The site posed a problem of mixed chemistry: acidic and basic side chains lay close together beside nonpolar patches, across both helix and strand, so a group that suited one neighbor could repel the next. The target was a DUF1330 domain-containing protein from Phyllobacteriaceae, and the binder was an antibody Fv.

Target: MPAHVIIEVEVKDANLYEDYRHKLPPTMADFGGAAIARGFTELLEGETLMDRLSVIEFPDRQSALAWYSSPRVQALSEQRKAAANVTVRLVVTG

Starting design: VH: EVQLVQSGAEVKKPGSSVKVSCKASGGTFRYYRHSWVRQAPGQGLEWMGAILLINDTINYAQKFQGRVTITADESTSTAYMELSSLRSEDTAVYYCARQHSWYFALDYWGQGTLVTVSS VL: NFMLTQPHSVSESPGKTVTISCTRSSGDIRRNYAQWYQQRPGSAPTTVIYENSIRASGVPDRFSGSIDSSSNSASLTISGLKTEDEADYYCQSSDFRDGIWVFGGGTKLTVL

A model of the two together, with the target as the first chain:
Amino acid sequence: MPAHVIIEVEVKDANLYEDYRHKLPPTMADFGGAAIARGFTELLEGETLMDRLSVIEFPDRQSALAWYSSPRVQALSEQRKAAANVTVRLVVTG
Amino acid sequence: EVQLVQSGAEVKKPGSSVKVSCKASGGTFRYYRHSWVRQAPGQGLEWMGAILLINDTINYAQKFQGRVTITADESTSTAYMELSSLRSEDTAVYYCARQHSWYFALDYWGQGTLVTVSS
Amino acid sequence: NFMLTQPHSVSESPGKTVTISCTRSSGDIRRNYAQWYQQRPGSAPTTVIYENSIRASGVPDRFSGSIDSSSNSASLTISGLKTEDEADYYCQSSDFRDGIWVFGGGTKLTVL
Repeated sequence: MPAHVIIEVEVKDANLYEDYRHKLPPTMADFGGAAIARGFTELLEGETLMDRLSVIEFPDRQSALAWYSSPRVQALSEQRKAAANVTVRLVVTG
Repeated sequence: EVQLVQSGAEVKKPGSSVKVSCKASGGTFRYYRHSWVRQAPGQGLEWMGAILLINDTINYAQKFQGRVTITADESTSTAYMELSSLRSEDTAVYYCARQHSWYFALDYWGQGTLVTVSS
Repeated sequence: NFMLTQPHSVSESPGKTVTISCTRSSGDIRRNYAQWYQQRPGSAPTTVIYENSIRASGVPDRFSGSIDSSSNSASLTISGLKTEDEADYYCQSSDFRDGIWVFGGGTKLTVL
């Protein structure tokens, strides 16, 4: 069963974010990850400052967790946090 | 190896239609947005529209709305662009191009298909 | 919709630096990104810059992209200019709300 990871972003530092965001995509290929939706969001209801969203599909839940826990992704953690407020969520399905 | 292979050149009369194909290889077809871009002789690039199968999204440039139809067949990994009511001004090379898996940019381009509209 | 305005042509000598501008008429270029493509005569375009400043694979370090938010513009800068850089260069940007992409009119770079 494919698994989906949701990434929401509020950019804090535009220059740091430009540098960070090109480092993330190479980390996904080894785990079979592909972006199936990516863009800026239009707020229809509610409140959030996170105006960027990505949906990444992985072959299965274990691939998604292995990707997130991988040394390459974890090494980007400090740069990501300096550049942006980010939430990363795994869609839980039945 | 990502490749986009387009159908061959066509000569058409004004008022007719043309349908250009673009067979993609490399990766899972439904994950990638495929755009159609044309270039008239001596002119610049002009985006016509795009299709993304995974979320059933098709977008057309306003200039071509009503004349262009973009479709795709996942089973053959092939995108199609059909342009109707052809005029001499539609003489151009028509490219298909695939969006990058992450960035909002065209990553791979087909070889182009020359469509000539003449009497 | 919006327009992207580029100079029709630019020229410069080998070894020098050239900058090609691309001004977006409406909507924030930073949030909609700018891309750059190179097209040599008789060939399909190839991608030089993804999303403002990210070089495509195989593109030399002497190519760089940047954004100026105050003028709502993007720039492609080519340093150490070589005769092989002679080509047409197109900027492109998007309107994410409508899924629409627009190319600039193109800039012919001549290396003299």

All structures and outcomes here were model-based predictions, untested by experiment. Numbering runs sequentially along each chain. Binder residues are marked heavy or light, and all others belong to the target. Each mutant was made from, and compared with, the best design so far, called the incumbent.

The first mutant carried arginine in place of heavy Tyr31, which had touched target Ala34, Ile36 and Glu57, and tyrosine in place of light Ile54, which had rested on His22. The predicted binding outlook was positive, and both replacements were kept. The arginine hydrogen-bonded to the backbone of Gly32 and the new tyrosine to that of Glu18, while light Tyr50 gained contact with His22. Either replacement could have supplied the benefit.

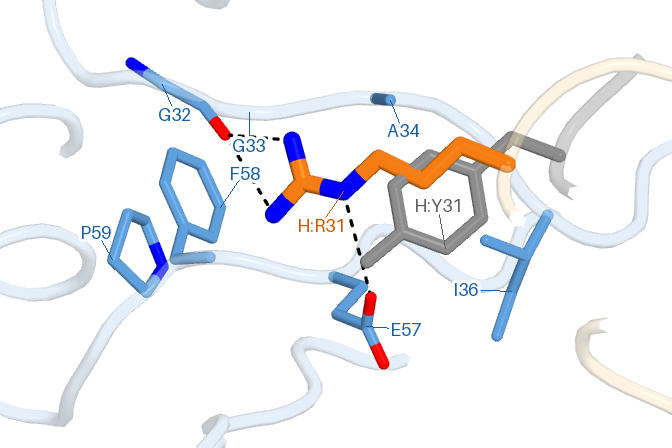
Arginine in place of heavy Tyr31 near target Gly32, Ala34, Ile36 and Glu57, with the old side chain gray, the new one orange and target residues blue. Dashes in these pictures mark polar contacts in a single prediction; some don't hold up in repeat predictions, and the text doesn't count them.

Glutamate was next put in place of heavy Gln99, which had only grazed target Arg38. Engagement was predicted to be enhanced, and this mutant became the incumbent. The glutamate formed a salt bridge with Arg38, and heavy His100 and heavy Tyr103 gained backbone hydrogen bonds to it. Adding charge with little change of shape probably anchored the loop.

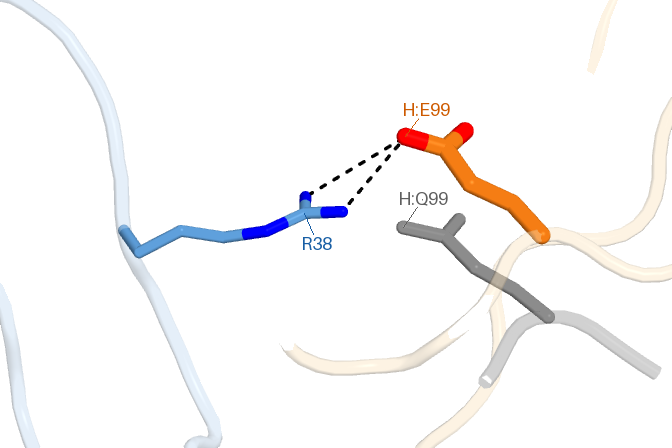
Glutamate in place of heavy Gln99, beside target Arg38.

Leucine was tried in place of heavy Arg31, which by now touched Ala34 and paired with Glu57. Weaker binding was computed, and the arginine stayed. Leucine reached Ile36, but that nonpolar contact apparently did not repay the lost salt bridge.

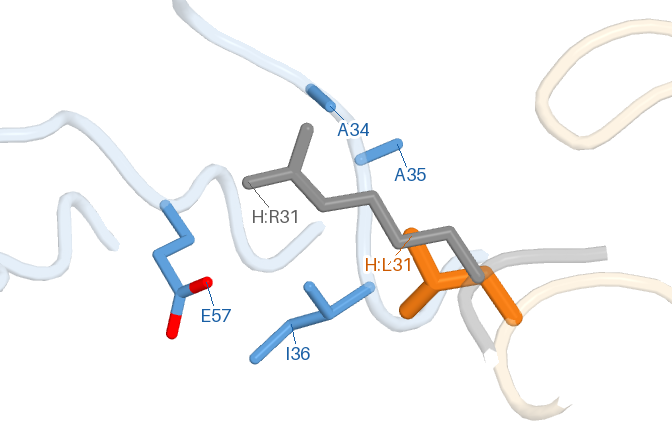
Leucine in place of heavy Arg31, near target Ala34, Ile36 and Glu57.

Glycine in place of heavy Glu99, the partner of Arg38, was classed as reducing predicted affinity and was discarded. The salt bridge vanished along with two neighboring backbone hydrogen bonds to Arg38, supporting the idea that the glutamate organized the loop.

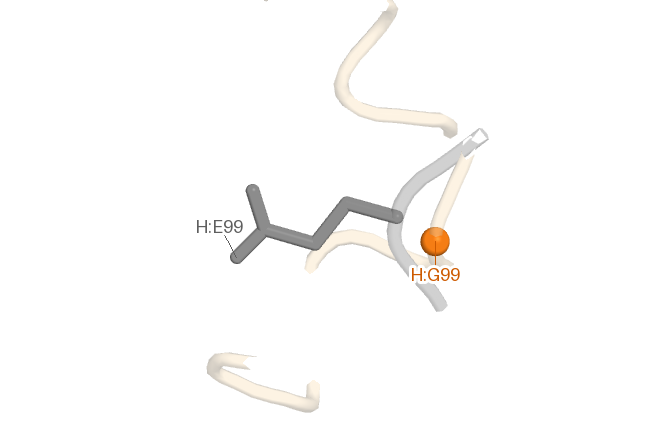
Glycine in place of heavy Glu99, with the old binder laid onto the new pose.

Another mutant combined glycine in place of heavy Asp56, aspartate in place of heavy Ser101 and aspartate in place of light Asn32. Only the serine had made a lasting contact, a backbone hydrogen bond to Arg38. The modelled outlook for binding was favorable, and all three entered the incumbent. The contacts were unchanged and did not explain the gain.

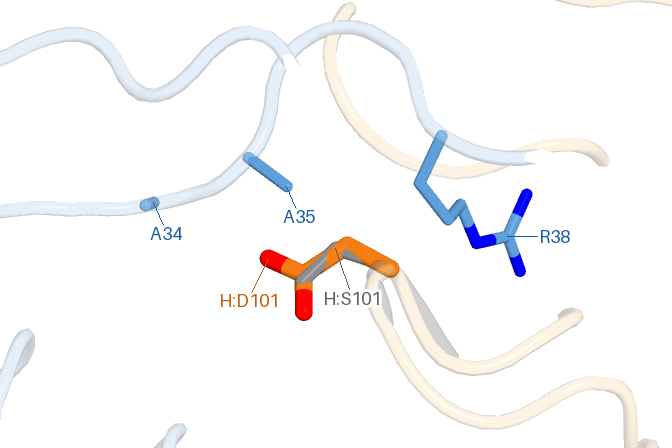
Aspartate in place of heavy Ser101, near target Ala34, Ala35 and Arg38.

Leucine in place of heavy Ile54, proline in place of heavy Phe104 and glutamate in place of light Arg31 came together. The isoleucine had lain against Ile36, the phenylalanine against Arg38, and the arginine against Phe40 while pairing with Asp51. Engagement was expected to be severely impaired, so the incumbent stood. No reliable bound arrangement emerged. Charge reversal beside Asp51 and loop distortion by proline were both plausible causes.

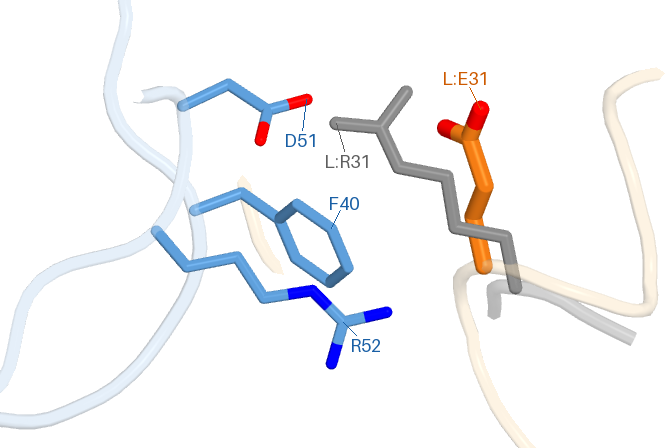
Glutamate in place of light Arg31 near target Phe40, Asp51 and Arg52, with the mutant laid onto the earlier design's pose.

Asparagine in place of light Arg30, which had no stable contact, accompanied arginine in place of light Tyr33, which had hydrogen-bonded to Glu18, Arg21 and Arg52. Much weaker binding was computed, and neither was kept. The new arginine paired with Glu18 but sat near Arg21 and Arg52, whose repulsion may have outweighed that attraction.

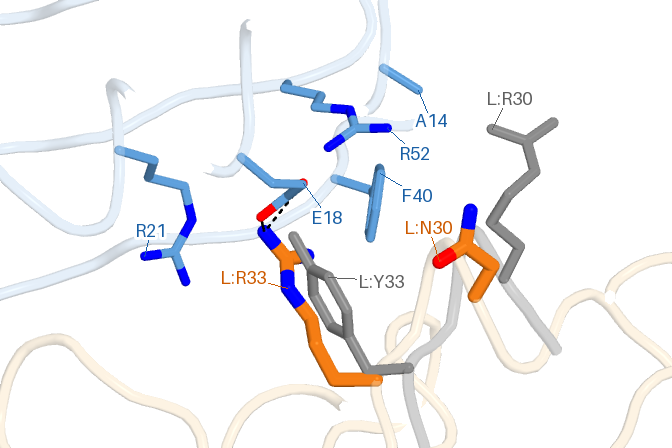
Arginine in place of light Tyr33 and asparagine in place of light Arg30, with target Glu18, Arg21 and Arg52.

Arginine in place of heavy Phe104, whose ring had lain against Arg38, was classed as greatly reducing predicted affinity and was rejected. The new side chain still touched Arg38, but set two positive charges together, probably a costly pairing.

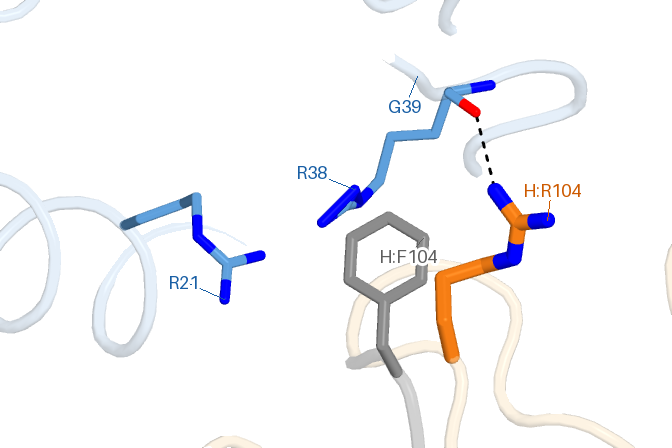
Arginine in place of heavy Phe104, near target Arg21, Arg38 and Gly39.

The next mutant had asparagine in place of heavy Asp101, valine in place of light Tyr33 and leucine in place of light Tyr54. These had contacted, respectively, Arg38; the cluster of Glu18, Arg21 and Arg52; and His22 plus the backbone of Asp19. The predicted binding outlook was strongly negative, and the incumbent remained. The complex could not be modelled with confidence, though losing two rings and their hydroxyls offered a possible reason.

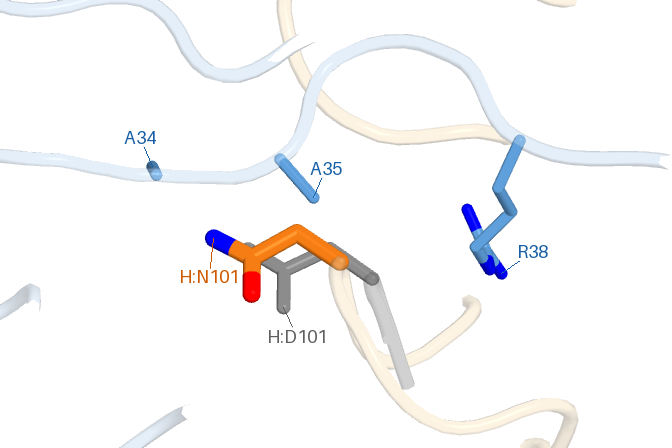
Asparagine in place of heavy Asp101, near target Ala34, Ala35 and Arg38.

Aspartate in place of heavy Tyr103, which had covered His22 and Pro25, was paired with phenylalanine in place of light Glu51, which had formed a salt bridge with Arg21. With both, engagement was predicted to suffer greatly, and they were dropped. No dependable placement was found; lost ring packing and a lost charge pair could each have contributed.

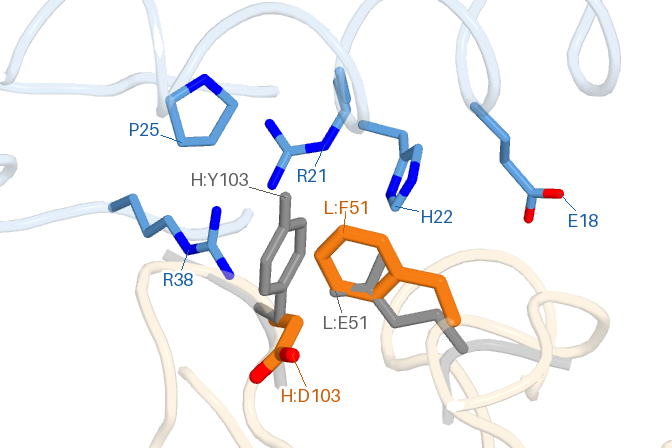
Phenylalanine in place of light Glu51 and aspartate in place of heavy Tyr103, with target Arg21, His22 and Pro25.

For isoleucine in place of heavy Thr28, which had no persistent target contact, essentially unaltered binding was computed, and the threonine stayed. Isoleucine found no partner either. The salt bridge from heavy Arg30 to Glu57 disappeared, suggesting that it mattered little.

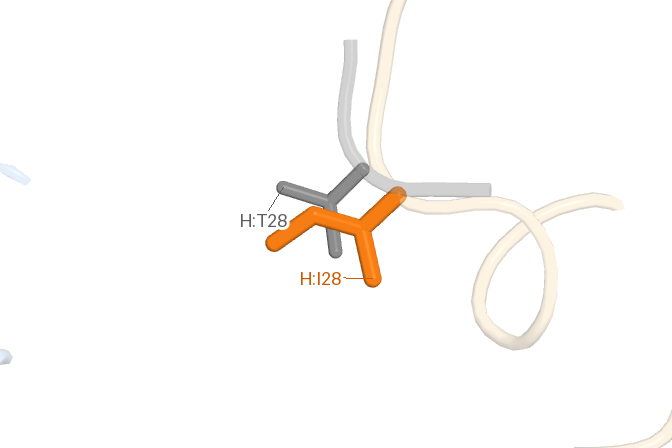
Isoleucine in place of heavy Thr28, with no target residue near enough to draw.

Glutamine in place of light Phe96, which had rested on Phe40, was classed as lowering predicted affinity and was set aside. Glutamine still touched Phe40, but light Tyr33 lost its bond to Arg52. A flexible amide probably matched the target's ring less well than another ring had.

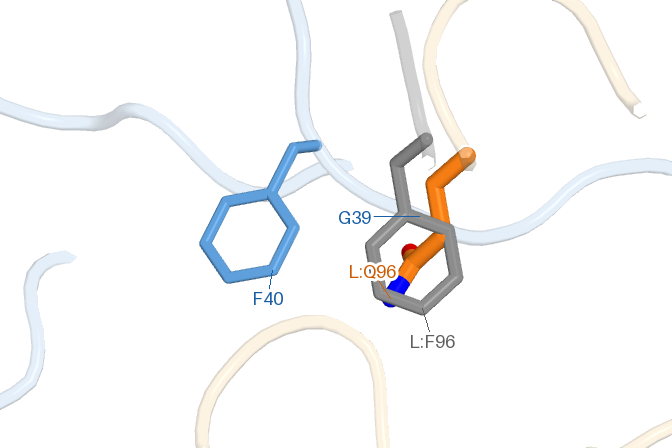
Glutamine in place of light Phe96, beside target Gly39 and Phe40.

Threonine in place of heavy Tyr103, the cover for His22 and Pro25, came with methionine in place of the unengaged light Arg30. The computed outlook for binding was far poorer, and neither was adopted. The bound geometry was uncertain, but threonine may have been too short to stand in for the ring.

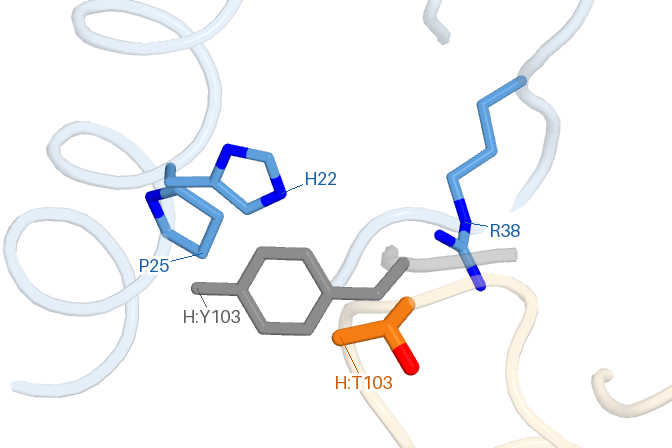
Threonine in place of heavy Tyr103, near target His22, Pro25 and Arg38.

With alanine alone in place of light Arg30, still without a target partner, engagement was expected to be about preserved, and the incumbent was retained. Alanine made no stable contact, and heavy Arg30 again lost its salt bridge. This tolerance suggested that the earlier losses involving light Arg30 owed more to the accompanying tyrosine replacements.

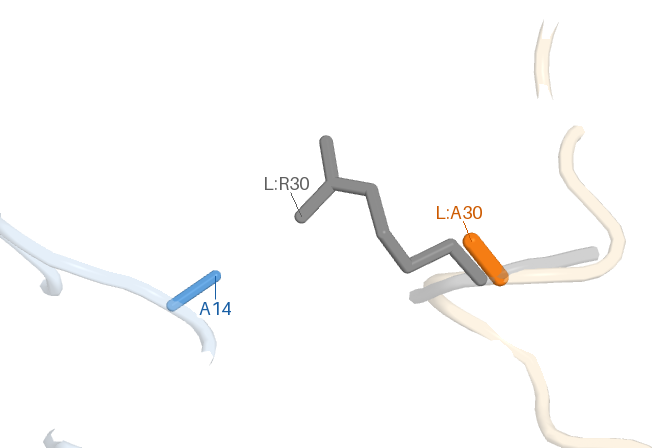
Alanine in place of light Arg30, with target Ala14.

Phenylalanine in place of light Tyr33, which had bonded to Glu18, Arg21 and Arg52, was combined with valine in place of light Tyr54, which had contacted Asp19 and His22. Computed binding was much weaker, and both tyrosines stayed. Phenylalanine merely brushed the two target arginines, while valine kept His22 but lost the bond to Asp19. The missing hydroxyls probably mattered, although their shares could not be separated and contacts also shifted elsewhere.

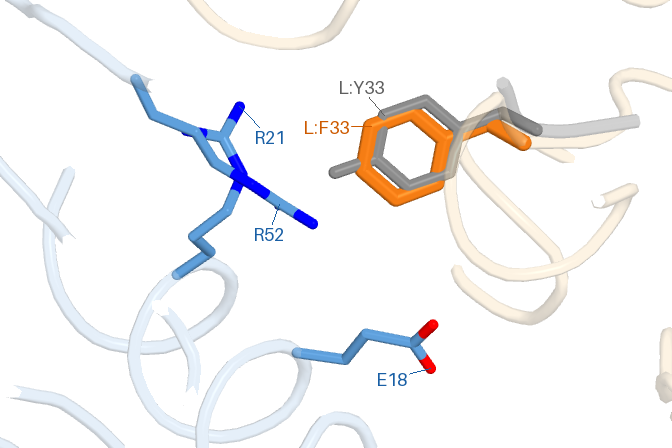
Phenylalanine in place of light Tyr33, near target Glu18, Arg21 and Arg52.

A further mutant had glycine in place of heavy Ile54, asparagine in place of light Arg30 and valine in place of light Phe96. The isoleucine had touched Ile36, the phenylalanine Phe40, and the arginine nothing consistently. It was classed as sharply reducing predicted affinity and was discarded. Glycine lost Ile36, while the smaller valine still reached Phe40, so thinner packing at two patches was a likely cause.

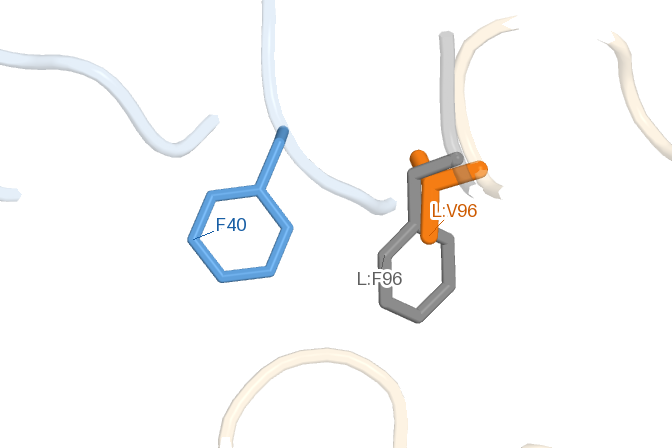
Valine in place of light Phe96, beside target Phe40.

Aspartate in place of heavy His100 and proline in place of heavy Asp101 altered two residues with backbone hydrogen bonds to Arg38. The predicted binding outlook was negative, and the incumbent held. The new aspartate kept its bond, but proline only skimmed Ala35 and Arg38, and heavy Trp102 lost Arg21 while gaining Gly33 and Ala34. The pair may have reshaped the loop.

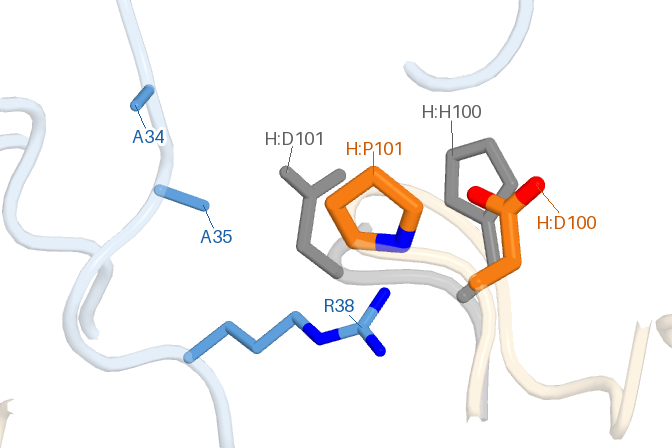
Proline in place of heavy Asp101 and aspartate in place of heavy His100, near target Ala34, Ala35 and Arg38.

The best design overall was: VH: EVQLVQSGAEVKKPGSSVKVSCKASGGTFRRYRHSWVRQAPGQGLEWMGAILLINGTINYAQKFQGRVTITADESTSTAYMELSSLRSEDTAVYYCAREHDWYFALDYWGQGTLVTVSS VL: NFMLTQPHSVSESPGKTVTISCTRSSGDIRRDYAQWYQQRPGSAPTTVIYENSYRASGVPDRFSGSIDSSSNSASLTISGLKTEDEADYYCQSSDFRDGIWVFGGGTKLTVL

It carried heavy Arg31, heavy Gly56, heavy Glu99, heavy Asp101, light Asp32 and light Tyr54. Its predicted binding was far better than that of the start, with moderate confidence in the modelled interface.

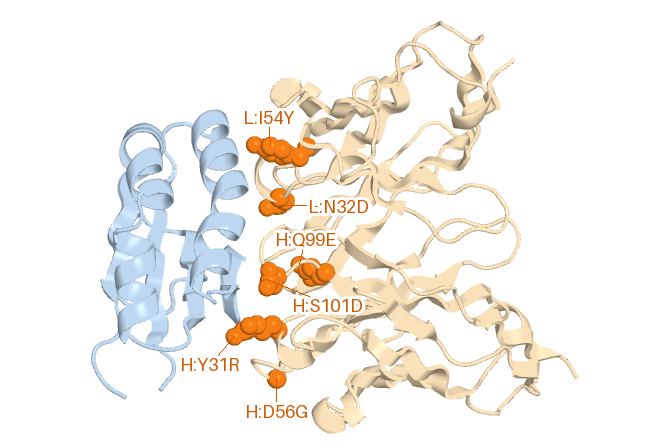
The whole final complex, with the target pale blue, the binder pale orange and side chains that differ from the start as orange spheres.

The predictions favored a binder built around target Arg38, with an acid at heavy 99, backbone hydrogen bonds from the adjoining loop and an uncharged ring at heavy 104. Heavy Trp102 packed broadly between helix and strand, although it was never replaced, and tyrosine at heavy 103 appeared to suit His22 and Pro25. Around this center, single replacements favored arginine over leucine at heavy 31, near Glu57, and phenylalanine over glutamine at light 96, against Phe40. Combined replacements pointed less certainly to tyrosines at light 33 and light 54, a nonpolar side chain at heavy 54, a base at light 31 facing Asp51 and an acid at light 51 facing Arg21. The predictions disfavored adding positive charge beside the target's arginines, trading contacting rings for small or polar side chains and, tentatively, putting proline into the loop that held Arg38.